Researcher: The site on this DUF3303 domain-containing protein from Methanosarcinaceae mixes greasy side chains with acidic ones and exposed backbone. How does a 94-residue minibinder cover the grease while satisfying the polar groups?

The target sequence is: MLFLDISTWDPAERDKVMEHFKKLEVPDGIDIINQWIDLSGNRYFVLYEAESAEAYGAFNLPWTDICIIDSVPVMEAAEFMQLLPKYK

The starting binder is: GLAALDRPAIELAARILGADPDDFAREFGATLASLPPMSGYRIRRRLRGHRDDPRARALVRVLRLRREPEIMFNRERERRKLRAAARRLERVAR

In silico complex, binder last:
Amino acid sequence: MLFLDISTWDPAERDKVMEHFKKLEVPDGIDIINQWIDLSGNRYFVLYEAESAEAYGAFNLPWTDICIIDSVPVMEAAEFMQLLPKYK
Amino acid sequence: GLAALDRPAIELAARILGADPDDFAREFGATLASLPPMSGYRIRRRLRGHRDDPRARALVRVLRLRREPEIMFNRERERRKLRAAARRLERVAR
């Protein structure tokens, strides 16, 4: 399943967050497609696939004490248009 | 080296996916690492559909690790993982 995560942190935590990024290990079952840093300075955006709930948890739970994560399940728009008719 | 894996990796991907290797290589050049991020993901997703093939699993790991260097990641650690994944791919592709 694809996710777009928006992680937001307190400006006071920025240096700690950046050190955490330097040590980050991407868990098995996570495939990062692209990532961005908000130029306003306190948000991170990542588009990724998680293969399981355990992989999703391993990727996100280590951050939940320093960031607020808005995690949005997504699908490519063309794929969604093929899915929608199946639920009429 | 790692650059030497690009052409064989493209050809192996094409064989697993049932595509013409020359057309696949022409479209993507000699390296999968320079593909647009979503295009690279779609290739890896298709290869994951062949998860019973140990060559597909090993190839997906190499292709994930060959992404552009992440500024926020430990580059030395990631290079070690990539070298190990490349050795595994060479073993299963023989």

Modeller: Every structure and outcome here is computed, not measured, with effects inferred by comparing predicted interfaces. Binder helix 3 lays P37, M38 and Y41 against target I33 and pairs arginines with nearby acids. Helix 4, the following loop and helix 5 extend the contact toward target F21 through V26. Residues are the binder's unless we say target.

Researcher: Take P8L/A58E/R77Y. Only R77 makes contact, salt-bridging target E25 and hydrogen-bonding to target L24's backbone. Does this variant bind less well than the start?

Modeller: No, it is predicted to bind better and becomes the working design. Y77 rests against target E25, and N74 gains target K23. Ring packing may repay the lost polar bonds, though the other mutations could contribute.

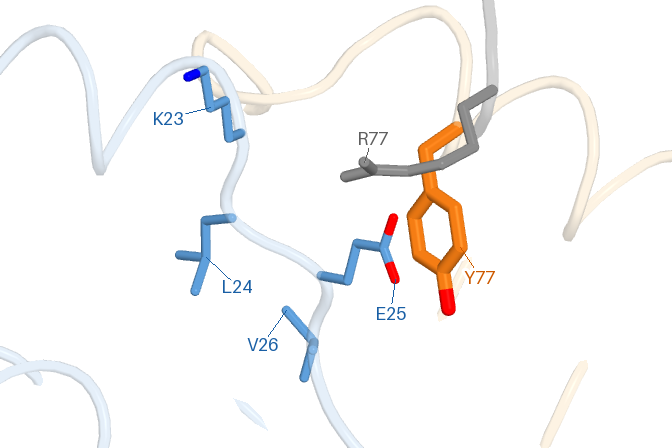
R77Y beside target K23 through V26, with the old side chain gray, the new one orange and target residues blue. Only one of the repeated predictions is pictured each time, with dashes for its possible hydrogen bonds; the text counts only contacts that most of the models share.

Researcher: In M38G/R64T, M38 lies against target I33 and E76, and R64 pairs with target D31 and E51. Would this be a stronger or weaker candidate?

Modeller: Far weaker, it seems: no reliable complex is predicted. Losing nonpolar cover and charge pairing together probably explains it.

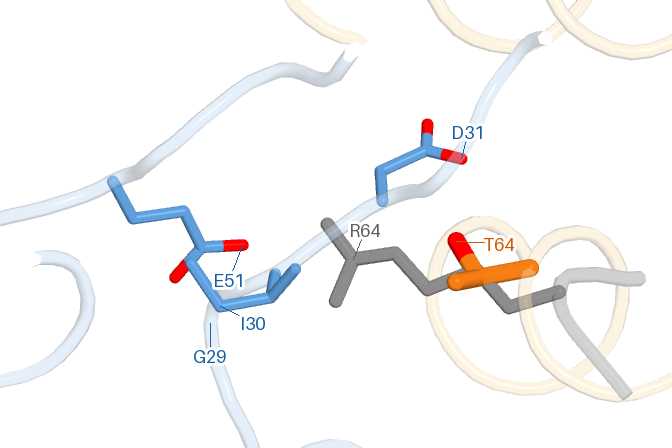
R64T near target I30, D31 and E51.

Researcher: Would I regret ordering P37V/E70Q/E78K? P37 sits on target I33 and N34, while E70 and E78 graze target Q35 and V26.

Modeller: Probably; predicted binding gets far worse, with no dependable placement. Proline's compact ring may fit especially well, but its effect isn't isolated.

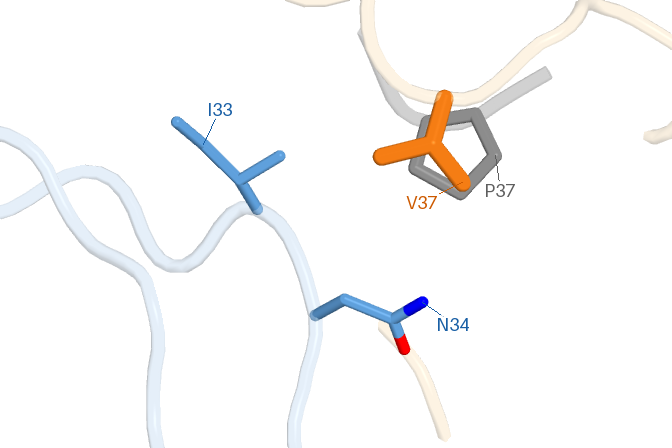
P37V beside target I33 and N34.

Researcher: With F73V/Y77P/R88F, F73 touches target F21, L24 and Q35, Y77 touches target E25, and R88 is free. Does it bind less well?

Modeller: Yes, much less well in the prediction, which leaves the docking uncertain. Both contacting rings disappear, and proline may distort helix 5.

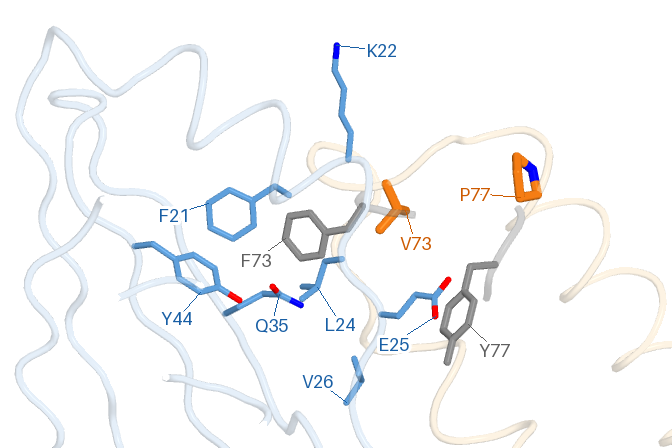
F73V/Y77P near target F21, L24, E25 and Q35.

Researcher: Is M38Y/R42K/E78R stronger or weaker? M38 covers target I33 and E76, R42 salt-bridges that glutamate, and E78 brushes target V26.

Modeller: Much weaker, by prediction. Y38 keeps methionine's partners and R78 bonds to target L24's backbone, but K42 loses the bridge and P37 leaves target I33. The rigid ring may crowd this patch, or lysine may substitute poorly for arginine.

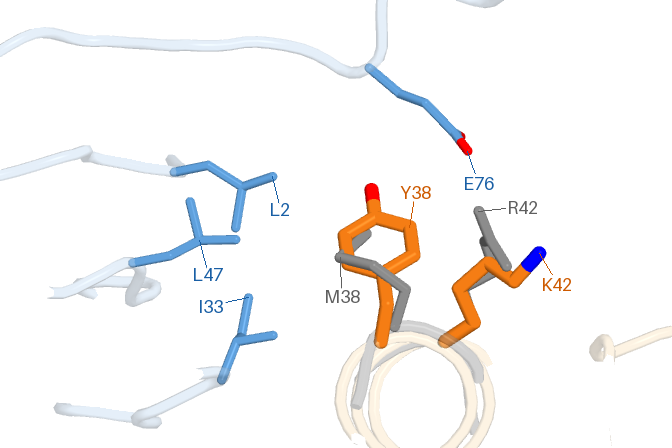
M38Y/R42K near target L2, I33, L47 and E76.

Researcher: Would I regret R67Q/E70K/F73L/Y77A? R67 and E70 skim target I32 and Q35, and both aromatics have the partners just described.

Modeller: Probably; modelled binding gets worse. Q67 and K70 have no lasting contact, L73 keeps only target L24, and A77 still meets target E25. The smaller side chains likely bury less surface.

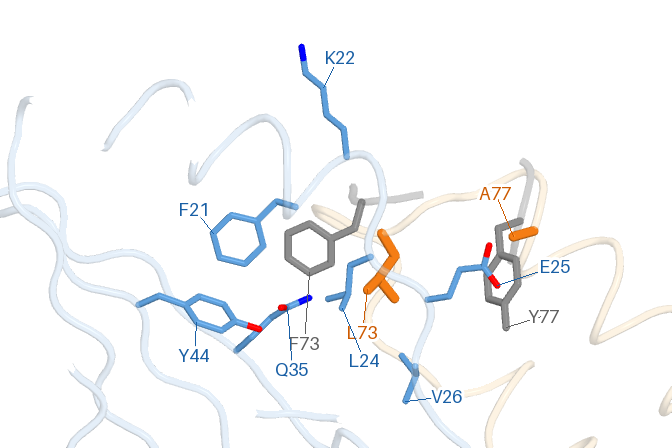
F73L/Y77A near target F21, L24, E25 and Q35.

Researcher: Does P37L/E70Q bind less well? It replaces the proline on target I33 and N34 and the glutamate grazing target Q35.

Modeller: Yes, far less well, it is predicted, without a credible arrangement. Both proline replacements come with E70Q, but the design containing E70K still docks, so I suspect the proline's loss.

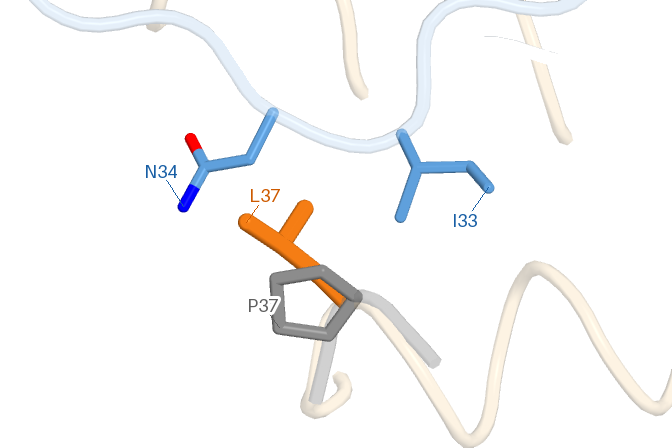
P37L beside target I33 and N34.

Researcher: S34R/E58A/P69Y changes residues with no lasting target contact. Stronger or weaker?

Modeller: Far weaker, it seems, with no trustworthy predicted complex. The contacts don't explain why.

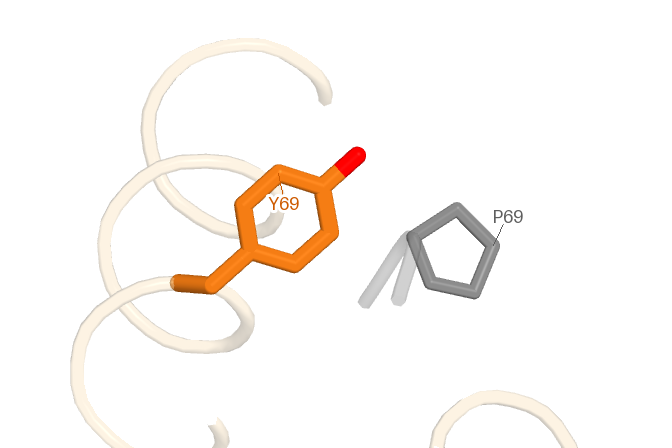
P69Y with the variant laid onto the earlier design's pose, and no target residue close enough to draw.

Researcher: Would I regret M38V/R64L/F73L? These residues respectively meet target I33 and E76, target D31 and E51, and target F21, L24 and Q35.

Modeller: Probably; expected binding falls sharply and the placement becomes unclear. F73L appears earlier in a design that still docks, which points toward valine's shorter reach or the lost charge at 64.

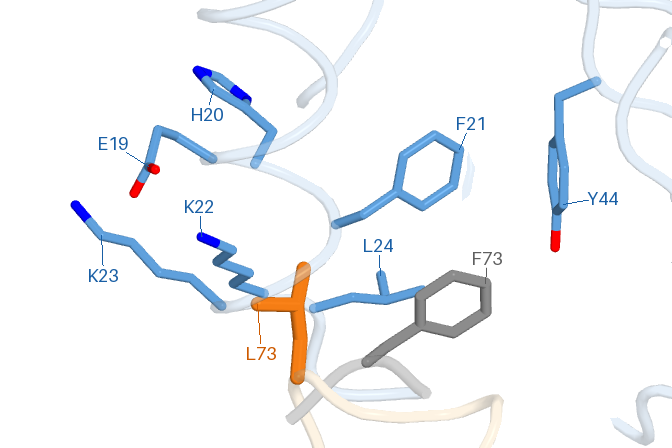
F73L with the variant laid onto the earlier design's pose, near target F21 through L24.

Researcher: In R45Q/R64Y/Y77K, R45 just reaches target E79, R64 bridges target D31 and E51, and Y77 leans on target E25. Does it bind less well?

Modeller: Yes, the prediction is far worse, with no settled orientation. Every design replacing R64 fares this way, suggesting those acids need its charge, although it never changes alone.

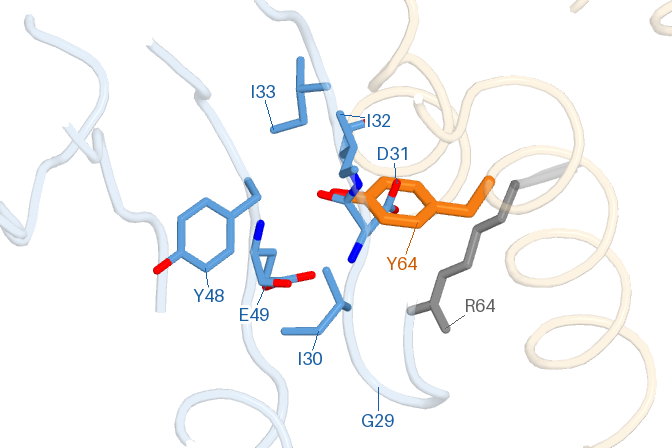
R64Y with the variant laid onto the earlier design's pose, near target D31, I33 and E49.

Researcher: Is E68H/E78Q stronger or weaker? E68 has no regular partner, and E78 brushes target V26.

Modeller: Stronger, the prediction suggests, and it becomes the working design. The contacts at both positions are essentially unchanged. Removing negative charges may ease repulsion from this acidic surface.

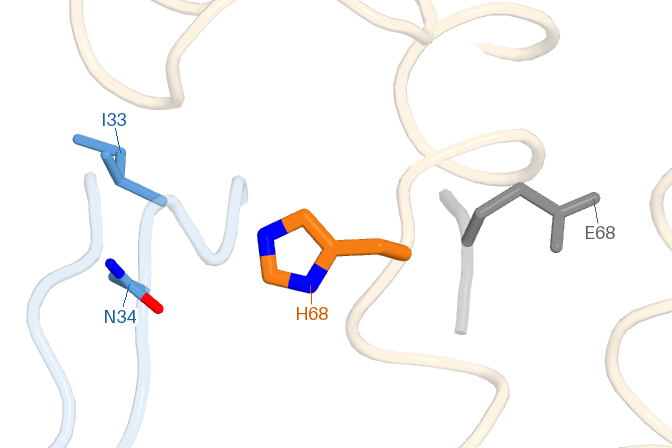
E68H near target I33 and N34.

Researcher: Would I regret G1S/G49A/P69Y? The glycines touch nothing on the target, and P69 now grazes target Q35.

Modeller: No, it improves predicted binding, so we carry it forward. None of the new residues holds a contact, but H68 now nestles against target I32 and bonds to its backbone, while F73 leaves target L24 and Q35. Replacing glycine and proline may steady or reshape the helices. P69Y also appears in a much weaker design, so context evidently matters.

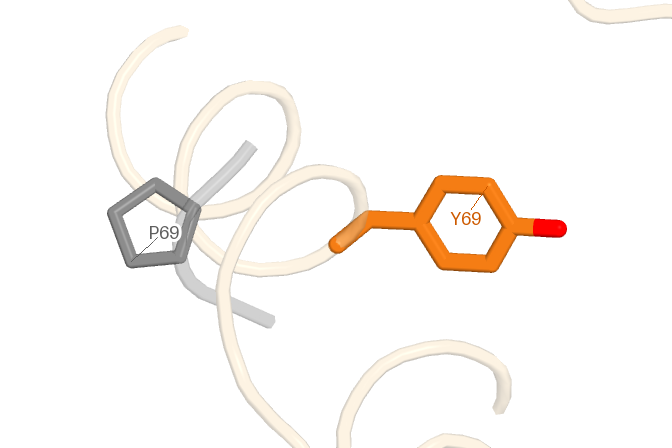
P69Y with the old binder laid onto the new pose, and no target residue close enough to draw.

Researcher: For R48E/Q78N, R48 bridges target E49 and E51, and Q78 skims target L24 and V26. Does it bind less well?

Modeller: No, it is predicted to bind about as well, and the working design stays. E48 faces a like charge in target E51, N78 loses touch, and M72 gains target Q35. Perhaps R48's bridges are solvent-exposed and worth little, or the changes offset each other.

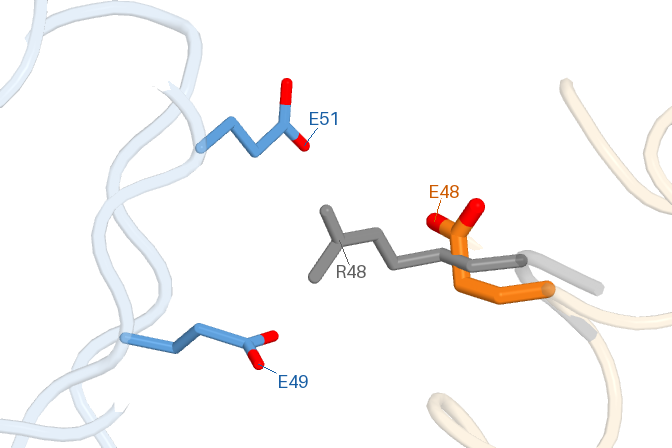
R48E beside target E49 and E51.

Researcher: A9V/T31S/S39E/L59A involves no residue in steady contact with the target. Stronger or weaker?

Modeller: Stronger, by prediction, making it the working design. The new residues stay off the target too, and R64 even loses target I30 and its bridge to target D31. The contacts don't account for the gain.

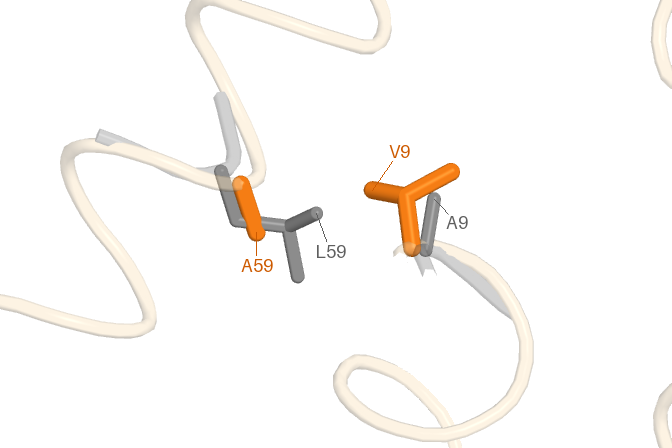
A9V and L59A, with no target residue close enough to draw.

Researcher: Would I regret R42H/R48E/Y77G? R42 bridges target E76, R48 bridges target E49 and E51, and Y77 covers target E25 while bonding to target V26's backbone.

Modeller: Probably; computed binding gets worse. H42 hydrogen-bonds to target E76, E48 again faces target E51, and G77 scarcely reaches target E25. Since R48E is tolerated earlier, the lost ring or the lost bridge at 42 seems likelier to blame.

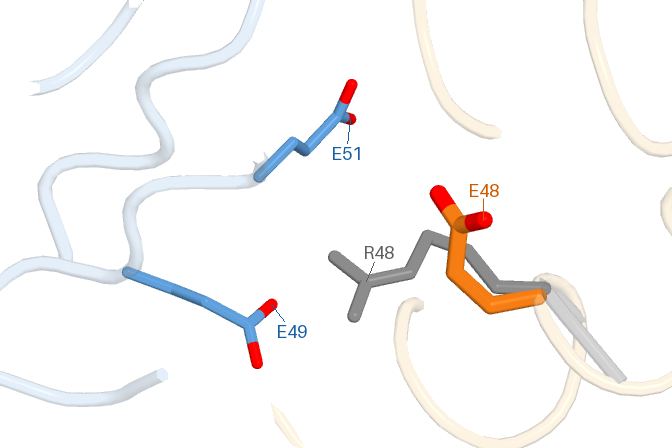
R48E near target E49 and E51.

Researcher: In M38E/I71F/Y77V, M38 covers target I33 and E76, I71 contacts target I32 and makes a backbone hydrogen bond to target Q35, and Y77 holds target E25 and V26. Does it bind less well?

Modeller: Yes, far less well in the prediction. E38 loses contact, and the R42 and R45 bridges go. F71 touches target I32 and Q35, and V77 touches target E25, but their hydrogen bonds vanish, as does H68's. A carboxylate probably suits neither greasy target I33 nor acidic target E76.

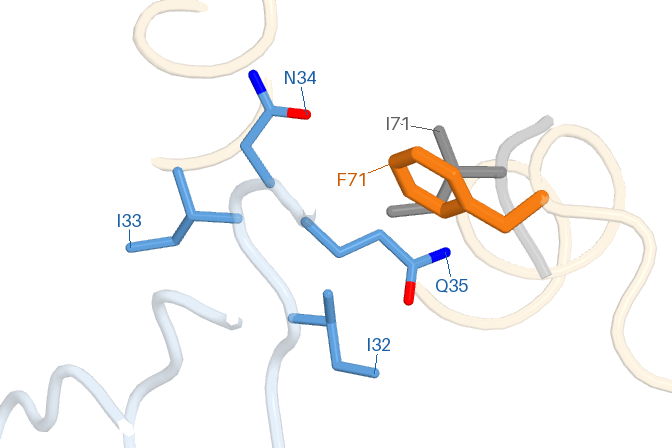
I71F beside target I32 through Q35.

Researcher: Which design is best overall?

Modeller: The one carrying P8L/A58E/R77Y, E68H/E78Q, G1S/G49A/P69Y and A9V/T31S/S39E/L59A. It is predicted to bind far better than the start, with a confidently modelled interface.

Its sequence is: SLAALDRLVIELAARILGADPDDFAREFGASLASLPPMEGYRIRRRLRAHRDDPRAREAVRVLRLRRHYEIMFNREYQRRKLRAAARRLERVAR

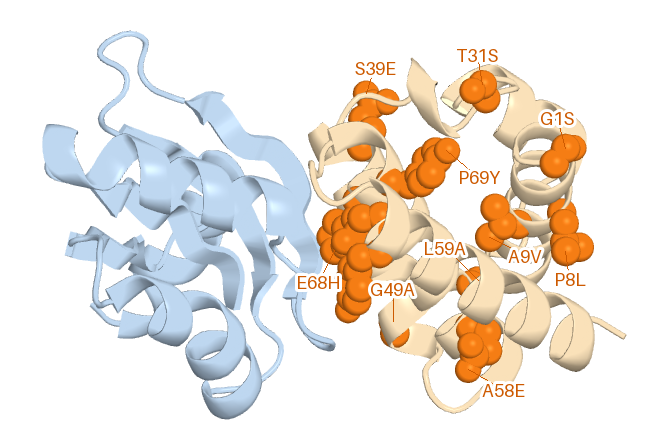
The final complex, with the target pale blue, the binder pale orange and side chains that differ from the start as orange spheres.

Researcher: What does this target want from a binder?

Modeller: The predictions favor compact P37, flexible, nonpolar M38 and aromatic Y41 over target I33. Around them they favor arginines facing acids, especially R64 at target D31 and E51 and R42 at target E76. R44 and R45 add bridges, while R48 seems negotiable.

Further along, H68, I71 and M72 cover target I32, with R67, H68 and I71 hydrogen-bonding along that strand. Aromatics suit 73, against target F21, and 77, against target E25. Neutral residues look preferable at 68 and 78.

The predictions discourage replacing P37, M38 or R64 and shrinking those aromatics. Because mutations always come in groups, each preference remains an inference.